Student: A methionine on a strand of the target, a CheW-like domain-containing protein from Gammaproteobacteria, lies against several residues of this minibinder. Here are the sequences.

Target: MNTQWVNFEIAGEDYCLTVDDIQEILNYETPTPVPGSSPEVTGILNVRGEVVTVLSGRRLLDLKEKEPETAWRIITMQSHGVYYGLIVDGVNEMIEINLDKLETAPSTGAVSTSELILGTYHHKDRLIIALDLSRYVEFA

Starting binder: SRIKRELEGVLRRSKNVAEFKVLLRKDGSLIALVMARDGVTDRGLDELMGDVQRVVNNYNRIVRLFVVDSKGKVMLVRRFKREPHR

Folding the sequences together gives this model.
């Protein structure tokens, strides 16, 4: 079954999210900090009356921090009634992925990072990591 | 679905749209996947978004619009809902 995904970058690596998970993509703006929040949470934004909890993609994936750049975007999502946003370094193409060709990571232990990874997909000469961030909402 | 047919008609008539596909989701919302014509301007994209908003204003449905260029590069992704009456 072929489905549509949006490819984006975080720290030089390619990721993707299904269009079904995406609400909109915003230019980066600094979220309002929330004291006591989890390390991956950078703050909140008001997006047309909706409160959106914004996560750093770099912190969520335990990647090196960086100062904001013009290409940064916030991908907003809704899962289980919760609105949240993911800061990414930049947004690339929309791609079609055949789900039969998505290579799933085996669940062999308590690897927390793998819980957000749905699988990997070879697109032309690039490896793209498919994410399922609905599991983040289940644990938060 | 009446909104799906109306949205498809608007996209088909748009001078800013080369190709499109409208998907009706089980929750009643729609996803519009649009390839913009080459050379589309910011004004052209604003026109397209206005066309979508006018359709959405006639229904109580959410539309998510994904616009790409001819190489598949994402140009914008916006969520539309009916605007409050003015």
């Amino acid at each position: 079954m072929n489905t549509q995904w949006v490819n984006f970058e975080i720290a030089g690596e390619d990721y993707c999210l299904t269009v079904d998970d995406i609400q909109e993509i915003l230019n980066y703006e600094t979220p309002t900090p929330v004291p006591g929040s989890s390390p991956e949470v950078t703050g909140i934004l008001n997006v047309r009356g909706e409160v959106v909890t914004v996560l750093s993609g770099r912190r969520l994936l335990d990647l090196k921090e960086k100062e904001p750049e013009t290409a940064w975007r916030i991908i907003t999502m809704q899962s289980h009634g919760v609105y949240y946003g993911l800061i990414v370094d930049g947004v690339n193409e929309m791609i079609e992925i055949n789900l039969d060709k998505l290579e799933t990571a085996p669940s062999t232990g308590a690897v927390s990072t793998s819980e957000l990874i749905l699988g990997t997909y070879h697109h032309k000469d690039r490896l793209i990591i498919a994410l399922d961030l609905s599991r983040y909402v289940e644990f938060a | 679905s009446r909104i799906k047919r109306e949205l498809e008609g608007v996209l088909r008539r748009s001078k800013n749209v080369a190709e499109f596909k409208v998907l009706l989701r089980k929750d009643g919302s729609l996803i519009a996947l649009v390839m913009a014509r080459d050379g589309v301007t910011d004004r052209g994209l604003d026109e397209l978004m206005g066309d979508v908003q006018r359709v959405v204003n006639n229904y109580n449905r959410i539309v998510r619009l994904f616009v790409v260029d001819s190489k598949g590069k994402v140009m914008l992704v916006r969520r539309f809902k009916r605007e409050p009456h003015r």

How is it held?

Tutor: The binder's Leu33, Phe66 and Val68 surround that methionine, Met94, while backbone hydrogen bonds join the chains. All structures and outcomes here are computed, and none is measured.

Student: Is F66I/V68W/G72I likely to make the binder stickier?

Tutor: No, likely far less sticky. Phe66 originally lies against the target's Val6, Val19, Ile22 and Met94. Val68 touches Met94, and Gly72 bonds to its backbone. The variant has no reliable placement, perhaps because this hydrophobic patch tolerates little reshaping.

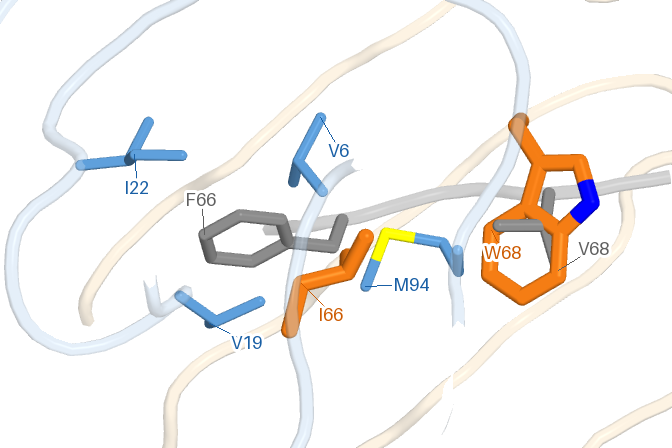
F66I and V68W near the target's Val6, Val19, Ile22 and Met94, with old side chains gray, new ones orange and target residues blue. Only one of the repeated predictions is pictured each time, with dashes for its possible hydrogen bonds; the text follows the consensus of the predictions, so the two can differ.

Student: Say we engineer in L33M/V77I/R78K. Gain, loss, or no real change?

Tutor: A predicted loss. Met33 keeps leucine's contacts with the target's Gln4 and Met94. Ile77 retains valine's hold on the target's Glu24 and Ile25 and adds Ile22. Arg78 only grazes the target's Gln23 and Glu24, whereas Lys78 approaches its positive Arg48. Repulsion might contribute, but no mutation is isolated.

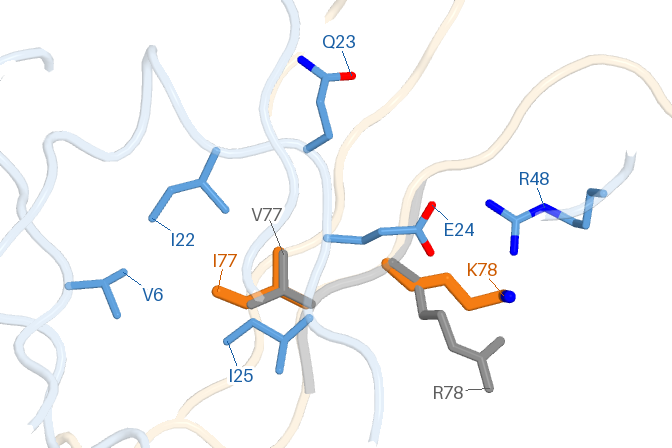
V77I and R78K near the target's Ile22, Glu24, Ile25 and Arg48.

Student: Does G72N/K73R/R82K improve complementarity?

Tutor: Yes, predicted binding improves, and this becomes the current lead. Asn72 keeps the backbone bond to the target's Met94. Arg73 merely brushes the target's Asn92 and Glu93, giving up lysine's bond to the Val91 backbone and its packing against Asn92. Position 82 has no lasting contact either way. The contacts don't explain the gain.

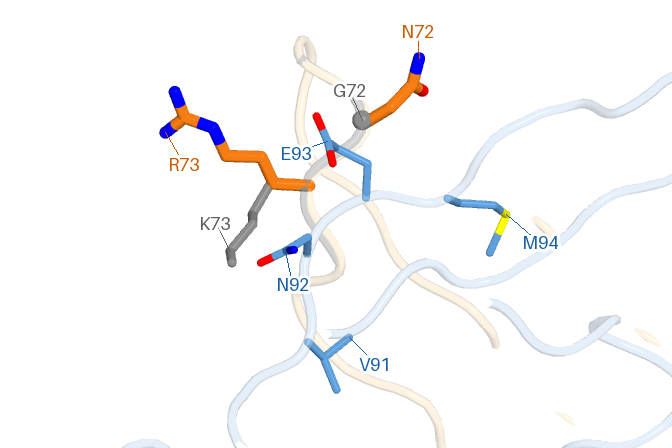
G72N and K73R beside the target's Val91 through Met94.

Student: Would N60D/V77A/R78Q make a stronger or weaker candidate?

Tutor: Weaker than the current lead, the predictions suggest. Position 60 stays off the target. Ala77 keeps valine's partners but offers less hydrophobic surface, a possible cost. In the lead, Arg78 sits near the target's Arg48; Gln78 removes that like-charge pairing and just skims Gln23 and Glu24, without an overall benefit.

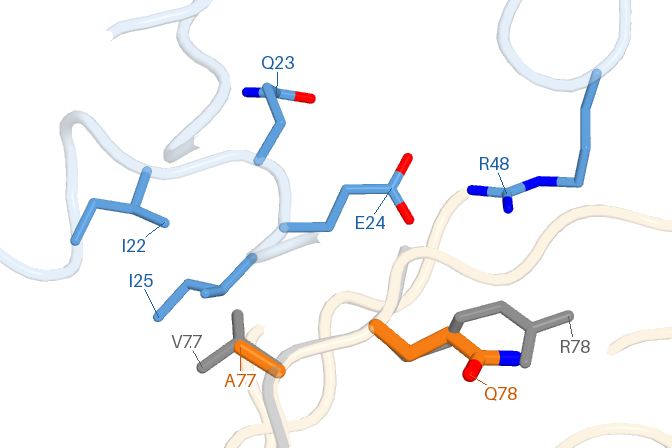
V77A and R78Q near the target's Gln23, Glu24, Ile25 and Arg48.

Student: Is L33Y likely to make it stickier?

Tutor: No, likely less sticky. The lead's Leu33 touches the target's Met94, and tyrosine also reaches Gln4 and Val19. Despite those additions, a bulky ring with a polar tip may fit this edge of the patch poorly.

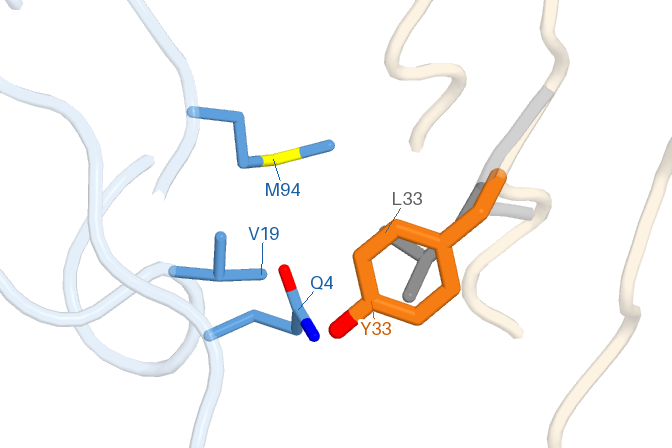
L33Y beside the target's Gln4, Val19 and Met94.

Student: What about R64M/V74L/V77L: gain or loss?

Tutor: A large predicted loss, with no dependable pose. Arg64 donates hydrogen bonds to the target's backbone at Val19, Asp20 and Ile22, which methionine's side chain cannot do. Val74 rests against the target's Val91, Glu93 and Met94, and Val77 against Glu24 and Ile25. Leucines might disturb those fits too.

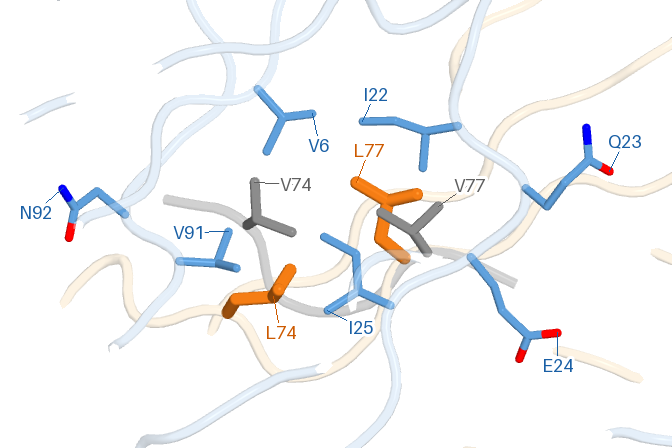
V74L and V77L near the target's Ile22, Glu24, Ile25, Val91 and Asn92.

Student: Does N72K improve the fit?

Tutor: No, predicted binding is essentially unchanged, so Asn72 stays. Both residues bond to the target's Met94 backbone to backbone, which probably makes the side chain secondary.

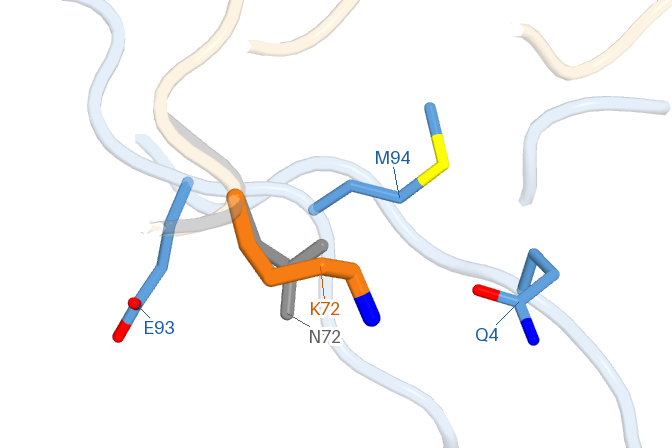
N72K near the target's Gln4, Glu93 and Met94.

Student: Is the R78D design stronger or weaker?

Tutor: Weaker, by prediction. Aspartate turns the like-charge pairing with the target's Arg48 into a salt bridge, but sits near its negative Glu24. The binder's Arg79 gains a bridge to Glu24, approaches Arg48 and loses its hydrogen bond to Gln23. The binder's Lys81 also loses its bridge to the target's Glu50. The rearrangement apparently costs more than it returns.

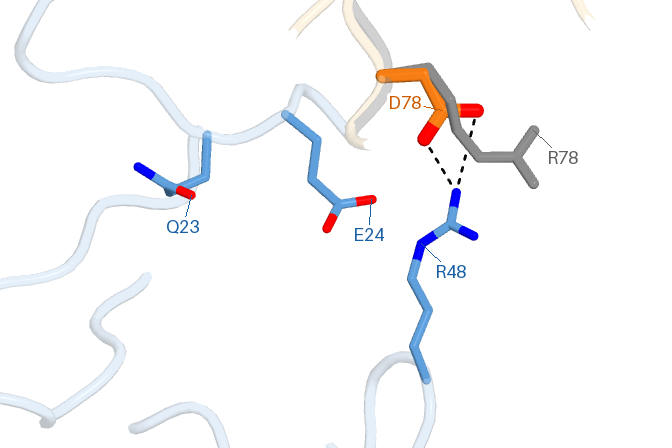
R78D among the target's Gln23, Glu24 and Arg48.

Student: Might N16H/N72K/R73K make it stickier?

Tutor: No, likely unchanged, and the current lead stands. Position 16 makes no steady contact, and Lys72 preserves the backbone bond to the target's Met94. Lys73 recovers the bond to the target's Val91 and the contact with Asn92, with no evident net reward.

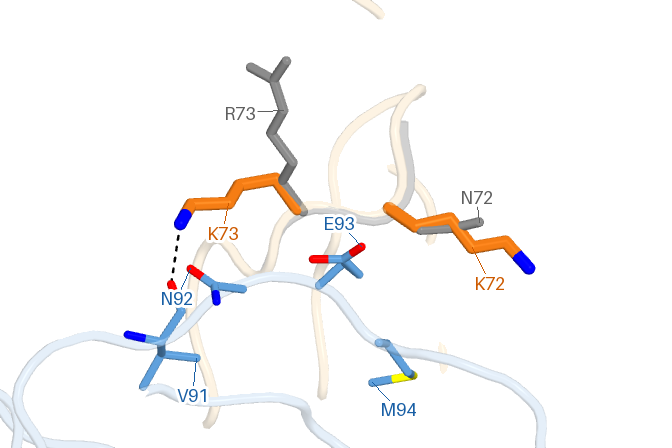
N72K and R73K alongside the target's Val91 through Met94.

Student: Suppose we introduce L33I/V77L/R79Q. Gain or loss?

Tutor: A large predicted loss, with no trustworthy docking. Arg79 normally hydrogen-bonds to the target's Gln23 and Tyr83, and glutamine is shorter and uncharged. The other mutations alter the branching against the target's Met94 and Ile25. Any could contribute.

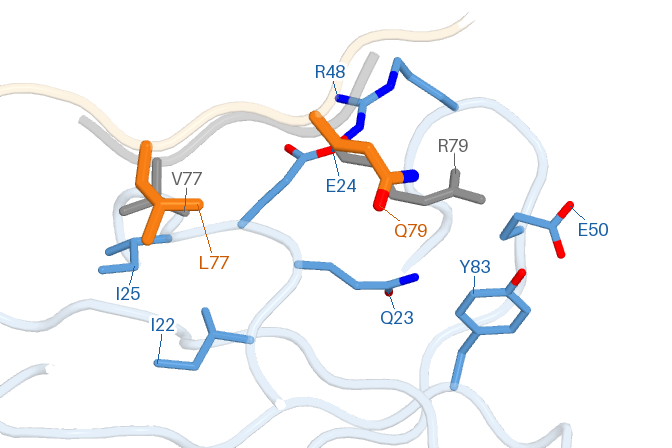
V77L and R79Q near the target's Gln23, Glu24, Ile25 and Tyr83.

Student: Does F66I/V74I/K81L improve complementarity?

Tutor: No, predicted binding worsens sharply, and the placement becomes uncertain. The ring at 66 leaves the hydrophobic patch, position 74 grows beside the target's Val91, and Leu81 cannot bridge to its Glu50. Both designs carrying F66I lose their pose, which casts suspicion on it without isolating it.

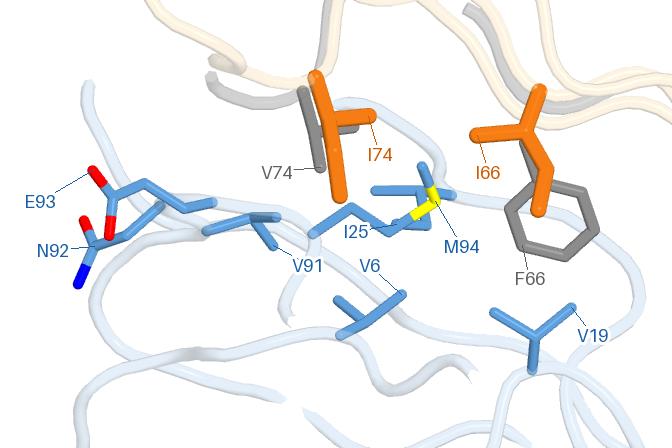
V74I and F66I near the target's Val6, Val19, Val91 and Met94.

Student: Would K21E be a stronger or weaker candidate?

Tutor: Stronger, the predictions say, and it joins the current lead. Neither lysine nor glutamate at this spot on the binder's first strand has a steady target contact. The charge reversal might help the binder's fold or overall electrostatics, but the interface offers no explanation.

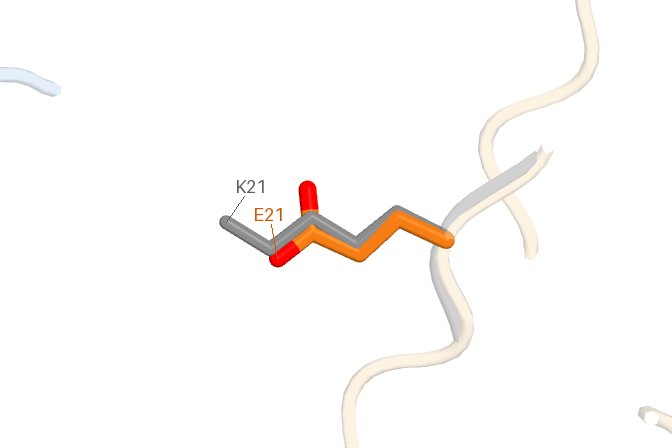
K21E, with no target residue close enough to be drawn.

Student: Is I31T/F66K/R79E likely to be stickier?

Tutor: No, likely much less sticky, with no settled pose. Ile31, which touches the target's Asp20, becomes smaller and polar. Lys66 would bring charge into the hydrophobic patch, and Glu79 would replace Arg79's hydrogen-bond donors with a negative charge near the target's Glu24. Both charges are plausible liabilities.

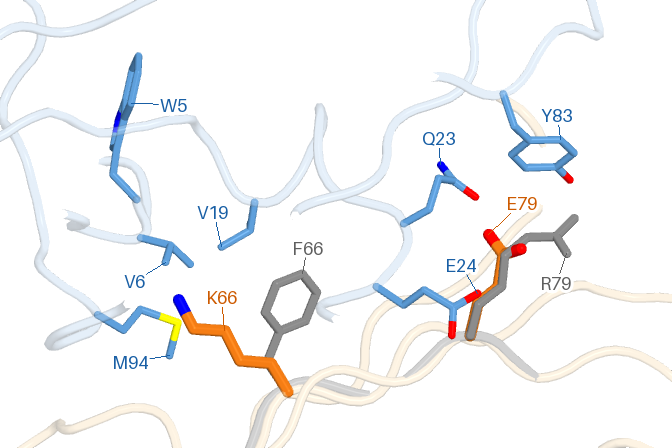
F66K and R79E laid onto the earlier design's pose, near the target's Val6, Val19, Gln23, Glu24, Tyr83 and Met94.

Student: Say we make V74I alone. Gain or loss?

Tutor: No real change is predicted, so Val74 stays. Isoleucine keeps the contacts with the target's Val91, Glu93 and Met94 and the backbone bond to Asn92, and adds Val6. There seems to be room for it, so it probably doesn't explain the earlier F66I/V74I/K81L result by itself.

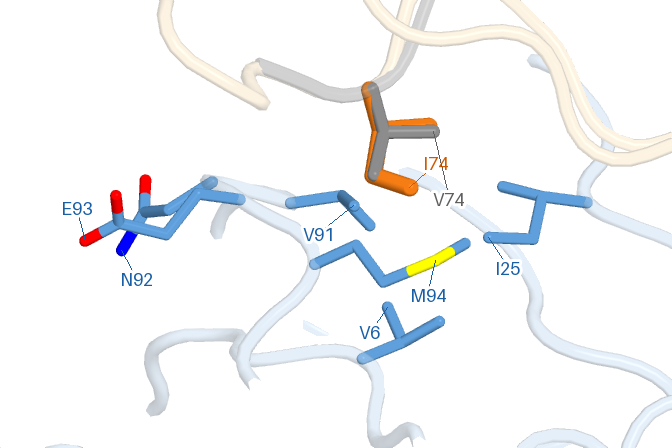
V74I near the target's Val6 and Val91 through Met94.

Student: Does R25K/F66Y/R79A improve the interface?

Tutor: No, predicted binding is far worse. Lys25 preserves arginine's salt bridge to the target's Asp20. Tyr66 bonds to the target's backbone at Val19 and Ile22 but loses phenylalanine's packing against Val6 and Ile22. Ala79 gives up Gln23, Glu24 and Tyr83, making only a backbone bond to the target's Arg48. The lost contacts at 66 and 79 are the likelier causes.

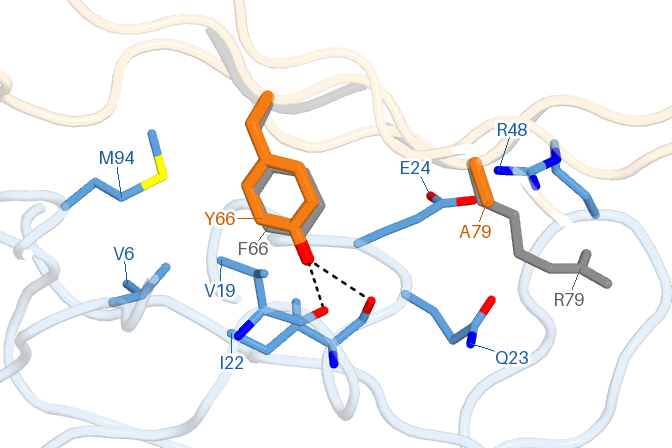
F66Y and R79A near the target's Val6, Val19, Ile22, Gln23, Arg48 and Met94.

Student: Is R25N/R64W/V74L stronger or weaker?

Tutor: Much weaker in prediction, and not reliably placed. Asn25 lacks the charge to bridge to the target's Asp20, and rigid Trp64 is unlikely to reproduce arginine's bonds to the target's backbone. Leu74 also changes the shape against Val91, so the blame can't be divided.

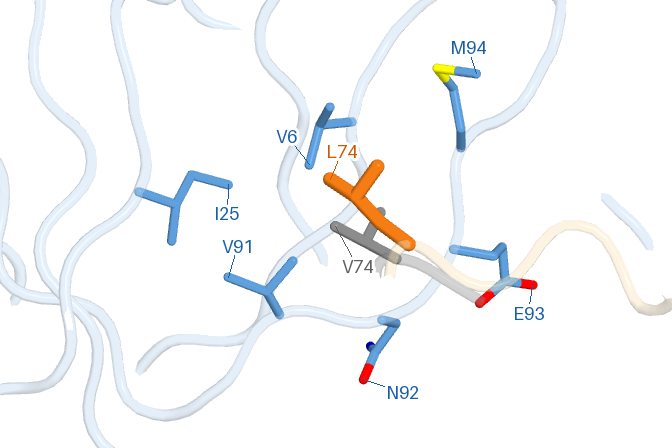
V74L laid onto the earlier design's pose, near the target's Val6 and Val91 through Met94.

Student: Could N16Y/R61T/E83R make it stickier?

Tutor: No, likely unchanged, and none is kept. These binder loop positions make no lasting target contact before or after.

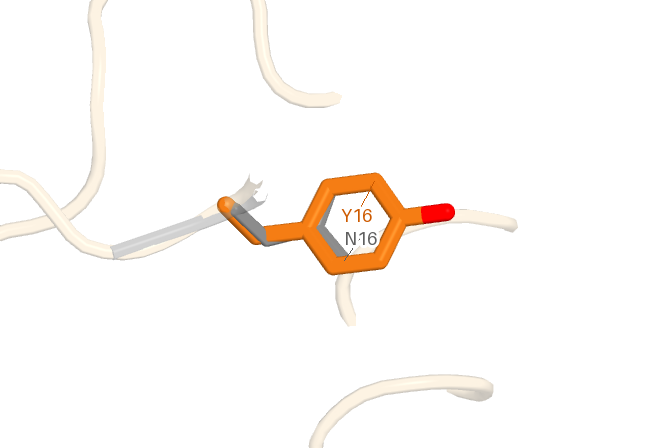
N16Y, with no target residue near enough to be drawn.

Student: With R25N/R64V/R79L, is there a gain or a loss?

Tutor: A large predicted loss. The binder shifts, with Asn25 meeting the target's Glu103, and Val64 and Leu79 its Leu127. The arginines' bonds around the target's Asp20, Gln23 and Tyr83 are gone, suggesting that together they help set the binder's position.

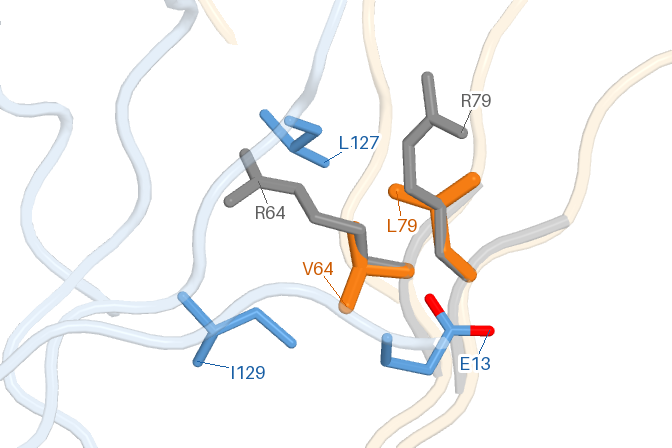
R79L and R64V, with the old binder laid onto the new pose, near the target's Glu13, Leu127 and Ile129.

Student: Does F66M improve complementarity?

Tutor: No, predicted binding worsens. Methionine still touches the target's Val19 and Met94 but loses Val6 and Ile22. This mutation comes alone, so it is the clearest sign that the broad ring fills the patch better than a flexible chain.

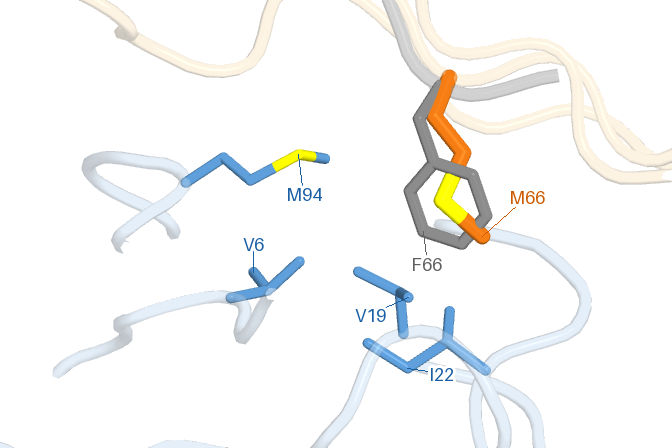
F66M among the target's Val6, Val19, Ile22 and Met94.

Student: Which design is best overall?

Tutor: The one carrying K21E/G72N/K73R/R82K, predicted to be far better than the start, with a confidently modelled interface.

Final binder: SRIKRELEGVLRRSKNVAEFEVLLRKDGSLIALVMARDGVTDRGLDELMGDVQRVVNNYNRIVRLFVVDSKNRVMLVRRFKKEPHR

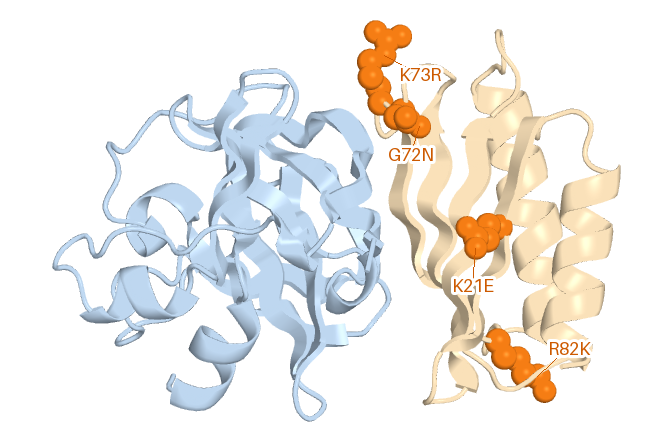
The final complex, with the target pale blue, the binder pale orange and side chains that differ from the start as orange spheres.

Student: What does this target want from a binder?

Tutor: The predictions favor phenylalanine at binder position 66 against the target's Val6, Val19, Ile22 and Met94, flanked by Leu33 and Val68. Valine or isoleucine suits 74, and valine remains the choice at 77. Positions 72, 74 and 77 pair with the target's backbone, and 72 accepts asparagine or lysine.

Around that core, they favor Arg64 for the target's backbone at Val19, Asp20 and Ile22, Arg79 for its Gln23 and Tyr83, and positive side chains at 25 and 81 for its Asp20 and Glu50. Those preferences are less certain, because these positions only change alongside others. Glu21 helps for reasons the contacts don't reveal.

They disfavor replacing Phe66, putting tyrosine at 33 or aspartate at 78, and stripping out the anchoring arginines, even when the replacement makes new contacts.